Our target is a YCII-related domain-containing protein from Alphaproteobacteria.

Target sequence: MGVIPEGHTLFVVDIEYVVPFEQIEPVLEPHMAFVKQGYADGHFLCSGPKNPRTGGIVIAIGETLAAIEALMAEDPFVSAGVVKVQITEFAASNRHPVLV

Starting nanobody sequence: QVQLVESGGALVQPGGSLRLSCAASGFEIGIYAQRWYRQAPGKEREWVAAIVFSYGTKTYEDSVKGRFTISRDDARNTVYLQMNSLKPEDTAVYYCAAITRSSDRPRGVIDSETHWGQGTQVTVSS

Predicted structure:
């Protein structure tokens, strides 16, 4: 069984803070719980803060853009109104052997 | 049509207190948060405090921590800013903002939209 299931593609989830970090910090714990669950459910491949830390990136696994939009709409960062999210679907046509 | 109406601004002496109100109407679904901003003469508008509705999280700019308290009355659809121990540097027009999910966005974009009130003047002077 490959890391990317049949019928699934990859998504770059670009998360940008739209408020000062003081408003982000209180939402970090529930956000990280959401991220942990996303990994447990097989939705996420890797993720982390940007450098410089203007937000974060999540590489998500899914069947459709709409499905990833629905998933990310449940992120506490989104429901707190403290981020803008841009999701770009891409085909993993060239990938490291460990992702097969 | 969404509307935010601030009230409660006044002239007070240093050390005094005021309570600002922000009544929201016309929002059918999806206020995520409400925030207070202020703009002093000759300065840019700055964030003061915020309340996130889904989690109840309250956040404050450093200079107002311990003096200002944001709160919400869901029954009246109103957010308050209790301002205690007021200082002359708190003099500003205070604006309420409501944060909603943007309804008109490209595919793959999750964004928010800020709706502003008209502002209420707070003056702290002896």
């Amino acid at each position: 069984m490959g890391v990317i299931p049949e019928g699934h593609t990859l998504f770059v989830v670009d998360i940008e803070y739209v408020v000062p970090f003081e408003q982000i910090e209180p939402v970090l714990e529930p956000h990280m719980a959401f991220v942990k669950q996303g990994y447990a459910d097989g939705h996420f491949l890797c993720s982390g803060p940007k450098n410089p830390r203007t937000g974060g990136i999540v590489i998500a696994i899914g069947e459709t853009l709409a499905a990833i939009e629905a998933l990310m709409a449940e992120d506490p960062f989104v429901s707190a109104g403290v981020v803008k999210v841009q999701i770009t679907e891409f085909a993993a046509s060239n990938r490291h052997p460990v992702l097969v | 049509q969404v509307q935010l109406v601030e009230s409660g601004g006044a002239l007070v002496q240093p050390g005094g207190s005021l309570r600002l109100s922000c009544a929201a109407s016309g929002f059918e679904i999806g206020i995520y948060a409400q925030r207070w901003y202020r703009q002093a003469p000759g300065k840019e508008r700055e964030w003061v405090a915020a309340i996130v509705f889904s989690y109840g999280t309250k956040t404050y700019e450093d200079s107002v921590k311990g003096r200002f308290t944001i709160s919400r009355d869901d029954a009246r659809n109103t957010v308050y800013l209790q301002m205690n121990s007021l200082k002359p540097e708190d003099t500003a027009v205070y604006y309420c903002a409501a944060i909603t999910r943007s309804s008109d966005r490209p595919r793959g974009v999750i964004d928010s939209e800020t709706h502003w009130g008209q502002g209420t003047q707070v003056t702290v002077s002896s």

Every structure and binding outcome here is a computer prediction, not a measurement.

## Mutant 1: V109Q

We begin with V109Q in the binder's CDR3, numbering each chain sequentially. This swap is predicted to weaken binding. Valine only grazes target E69, K84, V85 and Q86, yet with glutamine the binder has no reliable placement. Such light contacts don't explain the loss.

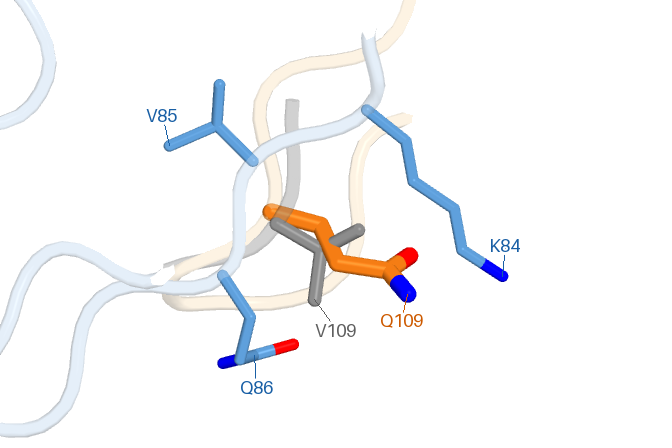
V109Q beside target K84, V85 and Q86, with the old side chain gray, the new one orange and target residues blue. Each close-up shows one of several predicted models, with close polar atoms joined by dashes; the description keeps to bonds found in a majority of the models.

## Mutant 2: G108M

Next door, G108M is predicted to weaken binding sharply. The glycine's backbone hydrogen-bonds to target E69 and to the backbone of target I87, and with methionine the pose becomes uncertain. An approach that close may leave no room for a side chain.

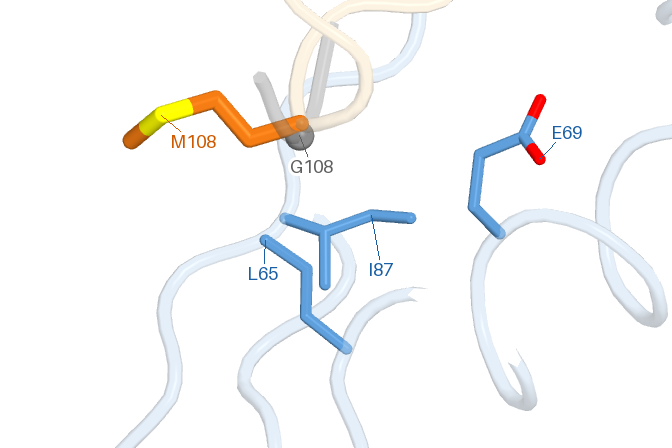
G108M with target L65, E69 and I87.

## Mutant 3: V52L+Y55M

Over in CDR2, V52L+Y55M leaves predicted binding about the same. Leucine rests against target A80 just as valine does, while methionine trades the tyrosine's contact with target P76 for V27 and P30. One hydrophobic contact may be standing in for another. The starting design remains our best so far, the incumbent.

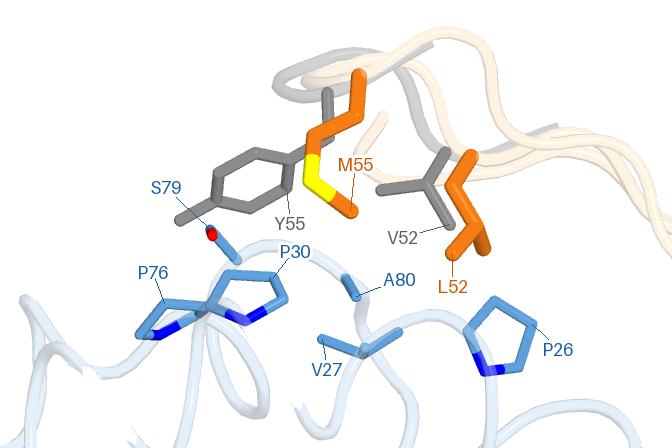
V52L+Y55M among target P26, V27, P30, P76, S79 and A80.

## Mutant 4: V109P

Back in CDR3, V109P is predicted to weaken binding greatly. Valine's light touch on target E69 and the K84 to Q86 strand gives way to an uncertain pose. Proline restricts the backbone, so it may distort binder residues 108 and 110, which both hydrogen-bond to that strand.

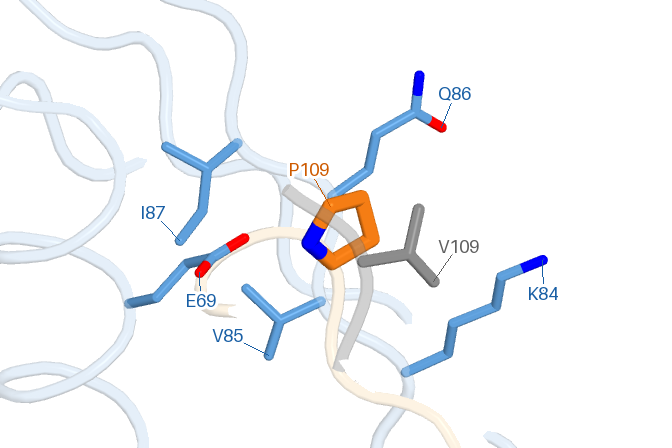
V109P, overlaid on the incumbent's pose, with target E69 and K84 through I87.

## Mutant 5: T57I+S102P

Now take T57I+S102P, which is predicted to strengthen binding by a wide margin. In CDR2, threonine has no steady contact, whereas isoleucine lies against target P26 and V27, a nonpolar patch on a helix. Position 102, in CDR3, makes no lasting contact either way. The new packing is a plausible cause, but proline could also stiffen its loop, and we can't separate the two. Both swaps enter the incumbent.

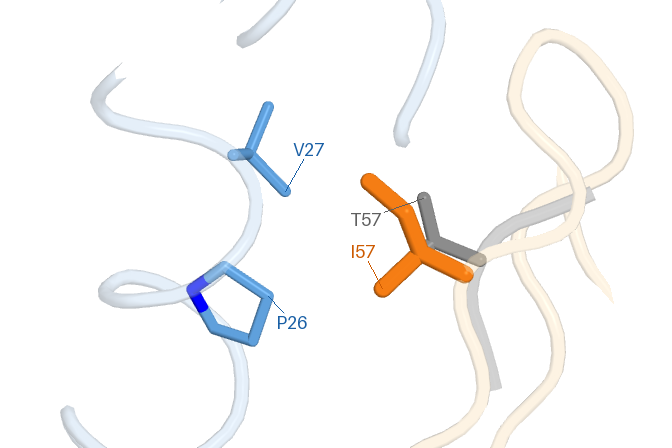
T57I next to target P26 and V27.

## Mutant 6: I110G

I110G, in CDR3, is predicted to weaken binding severely. Isoleucine nestles among target E69, M72, V78 and V85, between helix and strand, and shares a backbone hydrogen bond with V85. With glycine, no dependable pose emerges, presumably because a hydrophobic anchor is gone.

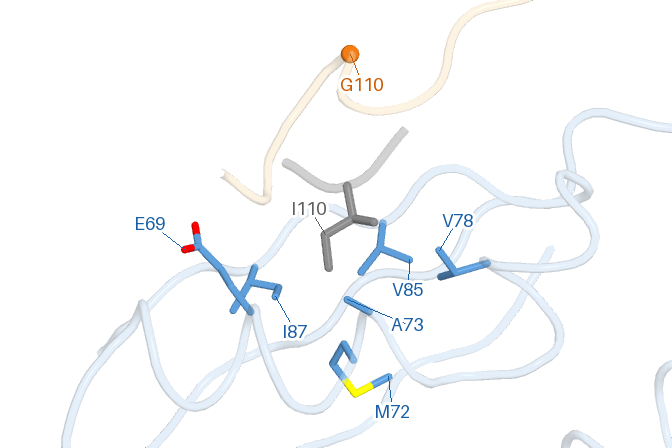
I110G, overlaid on the incumbent's pose, with target E69, M72, V78 and V85 among its neighbors.

## Mutant 7: A50V+D111T

Together, A50V+D111T is predicted to weaken binding substantially. Position 50, in CDR2, loses its faint contact with target Q23. In CDR3, aspartate sits against target K84, which threonine only brushes, so a favorable charge pairing may be lost, though neither swap is tested alone.

Elsewhere, binder R35 trades its hydrogen bond to target Q23 for the A80 backbone, and binder Y55 gains one to the target's E74 backbone. Binder I57 shifts from target P26 to P30, and binder Y32 leaves target G81.

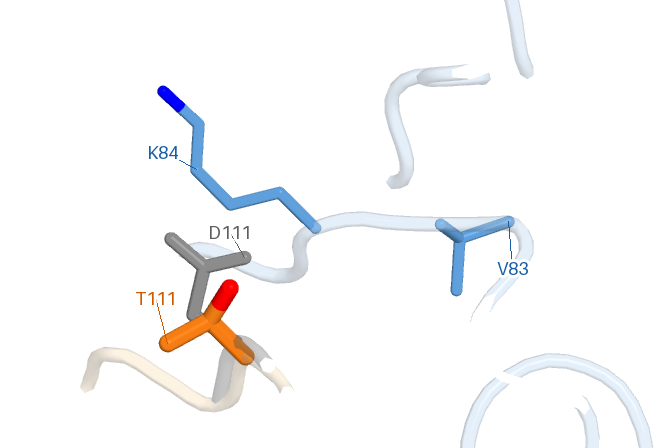
D111T with target V83 and K84.

## Mutant 8: I99T+G108L

The CDR3 pair I99T+G108L is predicted to weaken binding heavily. In the incumbent, I99 leans on target G81 and G108 hydrogen-bonds to target E69 and I87, but the mutant can't be placed with confidence. G108M makes leucine a suspect, although the smaller, more polar threonine may contribute.

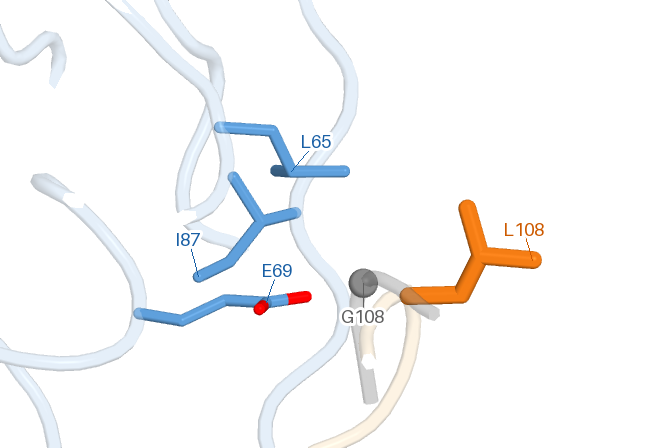
G108L beside target L65, E69 and I87.

## Mutant 9: R35H

Turning to CDR1, R35H is predicted to weaken binding a great deal. Arginine hydrogen-bonds to target Q23 and to the backbone of G81, in a target loop. Histidine leaves the pose unresolved, and is probably too short to span those partners.

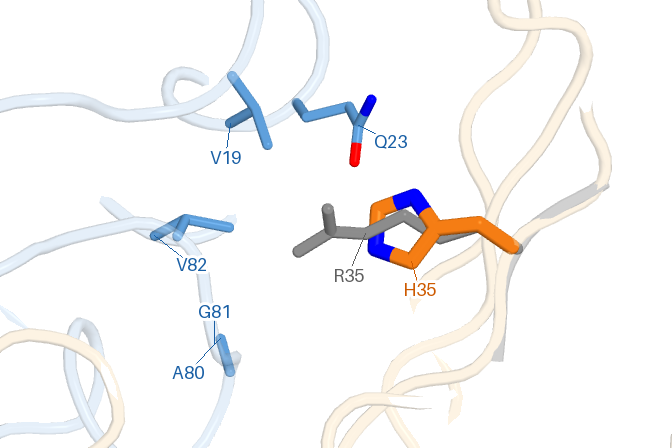
R35H, overlaid on the incumbent's pose, with target V19, Q23, A80, G81 and V82.

## Mutant 10: G108R

G108R is predicted to weaken binding drastically. You might expect arginine to suit the acidic target E69, but in place of glycine's backbone bonds to E69 and I87 we get no trustworthy pose. Charged and nonpolar replacements fare alike, suggesting tight space or a backbone shape that favors glycine.

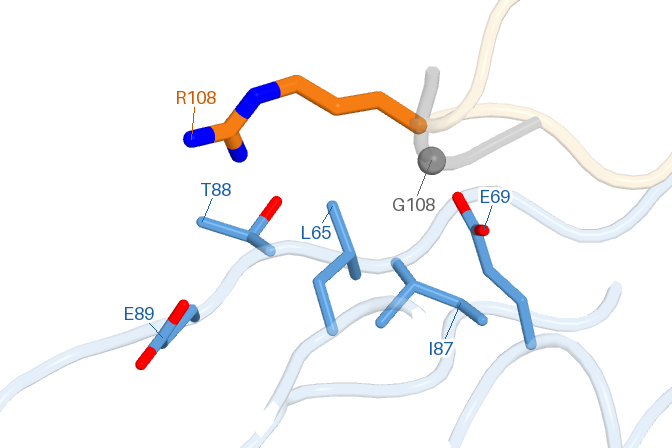
G108R with target L65, E69, I87, T88 and E89.

## Mutant 11: S54K

In CDR2, S54K is predicted to strengthen binding. Serine merely skims target S79, while the longer, positive lysine forms a salt bridge with target E74, a likely source of the gain.

Binder V52 also picks up target S79, and binder R35 and Y55 gain hydrogen bonds to the target backbone at A80 and E74, respectively. Binder Y32, R35 and I57 let go of target G81, Q23 and P26, in that order. Most of these shifts also appear with A50V+D111T, so they are unlikely to explain the gain alone. K54 joins the incumbent.

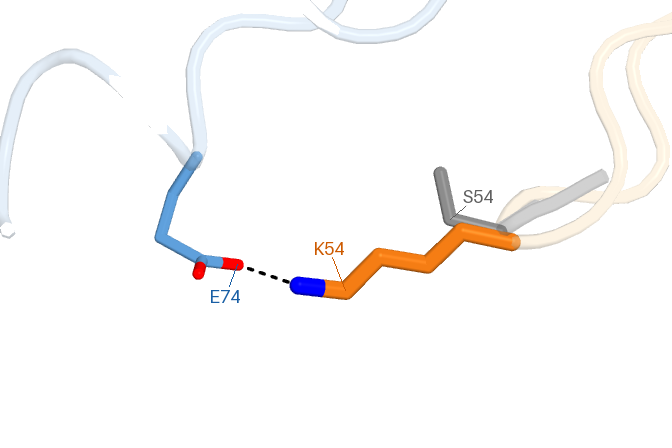
S54K and target E74, with the earlier binder overlaid on the new pose.

## Mutant 12: V109Y

V109Y is predicted to weaken binding. Where valine hardly meets the target strand, tyrosine lies against target Q86 and hydrogen-bonds to it. The contacts don't explain this result, and they remind us that an added bond need not make a better design.

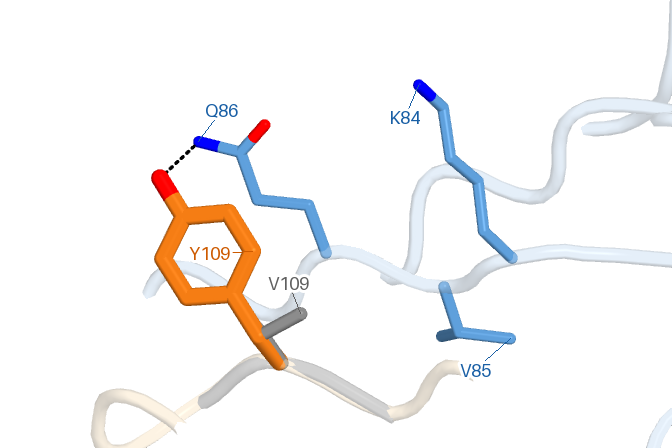
V109Y alongside target K84, V85 and Q86.

## Mutant 13: Y55N

With Y55N, predicted binding is essentially unchanged. Tyrosine covers target P76 and S79 and hydrogen-bonds to the E74 backbone, whereas asparagine just grazes S79. Meanwhile, binder Y32 regains target G81, and binder R101 bonds to the backbone of target V78, which may compensate. The incumbent keeps its tyrosine.

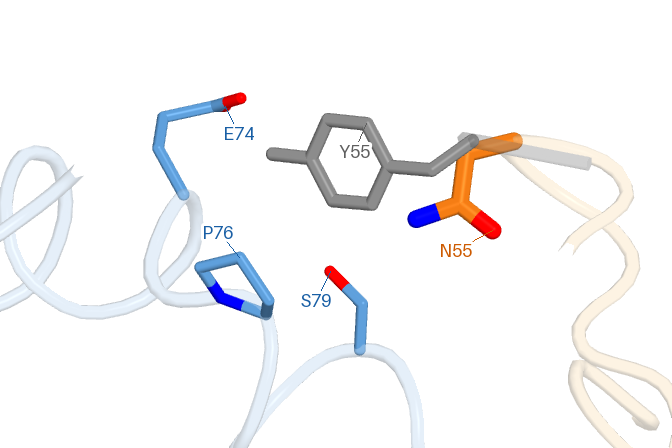
Y55N with target E74, P76 and S79.

## Mutant 14: I110G

Here is I110G again, now with K54 present, and it is still predicted to weaken binding severely. Without isoleucine's packing against target E69, M72, V78 and V85, the binder finds no convincing position. The salt bridge apparently can't substitute for that anchor.

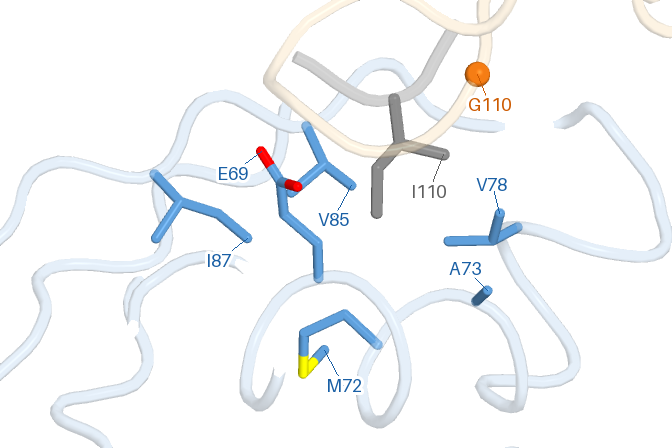
I110G among target E69, M72, A73, V78, V85 and I87.

## Mutant 15: K54H+R107Y

The combination K54H+R107Y is predicted to weaken binding. Histidine, shorter and mostly neutral, gives up the salt bridge and only brushes target E74 and S79. In CDR3, tyrosine keeps arginine's contact with target L65 and adds a hydrogen bond to the target's A66 backbone. The lost charge pair is the likelier cause, though the swaps aren't tested separately. Neither is kept.

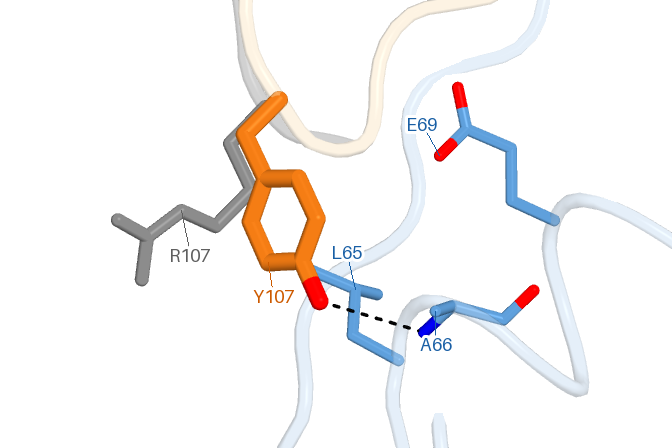
R107Y near target L65, A66 and E69.

## Mutant 16: Y32S

Y32S, in CDR1, is predicted to strengthen binding. Tyrosine rests on target S79, and serine keeps that contact while adding a hydrogen bond to its backbone. Binder A33 also settles against target A80, so the smaller side chain may let the loop draw closer. This mutant becomes the incumbent.

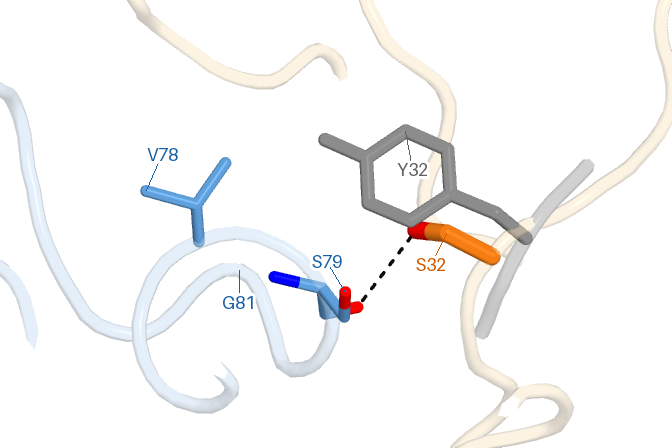
Y32S with target V78, S79 and G81.

## What this target wants

The best design overall carries Y32S+S54K+T57I+S102P. It has a confidently modelled interface and is predicted to bind far more strongly than the start.

Final sequence: QVQLVESGGALVQPGGSLRLSCAASGFEIGISAQRWYRQAPGKEREWVAAIVFKYGIKTYEDSVKGRFTISRDDARNTVYLQMNSLKPEDTAVYYCAAITRPSDRPRGVIDSETHWGQGTQVTVSS

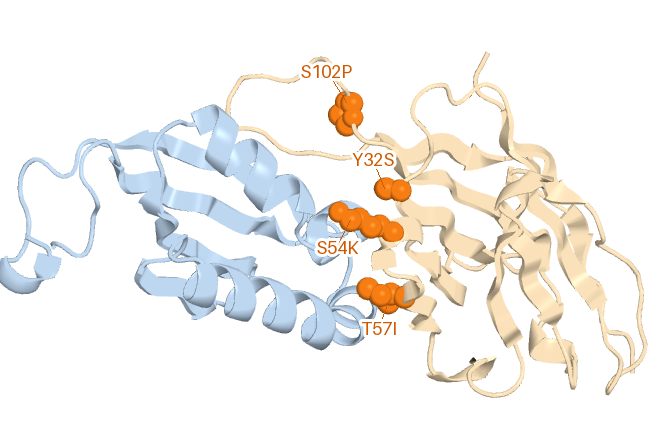
The whole final complex, with the target pale blue, the binder pale orange and the side chains that differ from the start as orange spheres.

So what do the predictions favor? In CDR3, they favor glycine at 108 and a bulky hydrophobic side chain, here isoleucine, at 110, with their backbones bonded to the target strand at I87 and V85. Between them, valine does better than glutamine, tyrosine and especially proline. In CDR1, they favor a long hydrogen-bond donor, arginine, at 35 for the target backbone at A80 and G81, and a small polar serine at 32 for target S79.

In CDR2, they favor a positive charge at 54 that reaches target E74. Isoleucine at 57, which ends up against target P30, is favored together with proline at 102, though their shares are unknown. Binder positions 52 and 55 tolerate the swaps tried. Binder W47 lies against target E22 and Q23, binder T59 meets target P26, and binder E61 sits near the like-charged target E22, but all three are untested.

The predictions argue against putting bulk at binder position 108, stripping the side chain from 110, shortening 35 to histidine, or making the paired swaps A50V+D111T or K54H+R107Y. They favor keeping the close backbone fit and its hydrophobic anchor intact, and adding complementary contacts along the target's helices.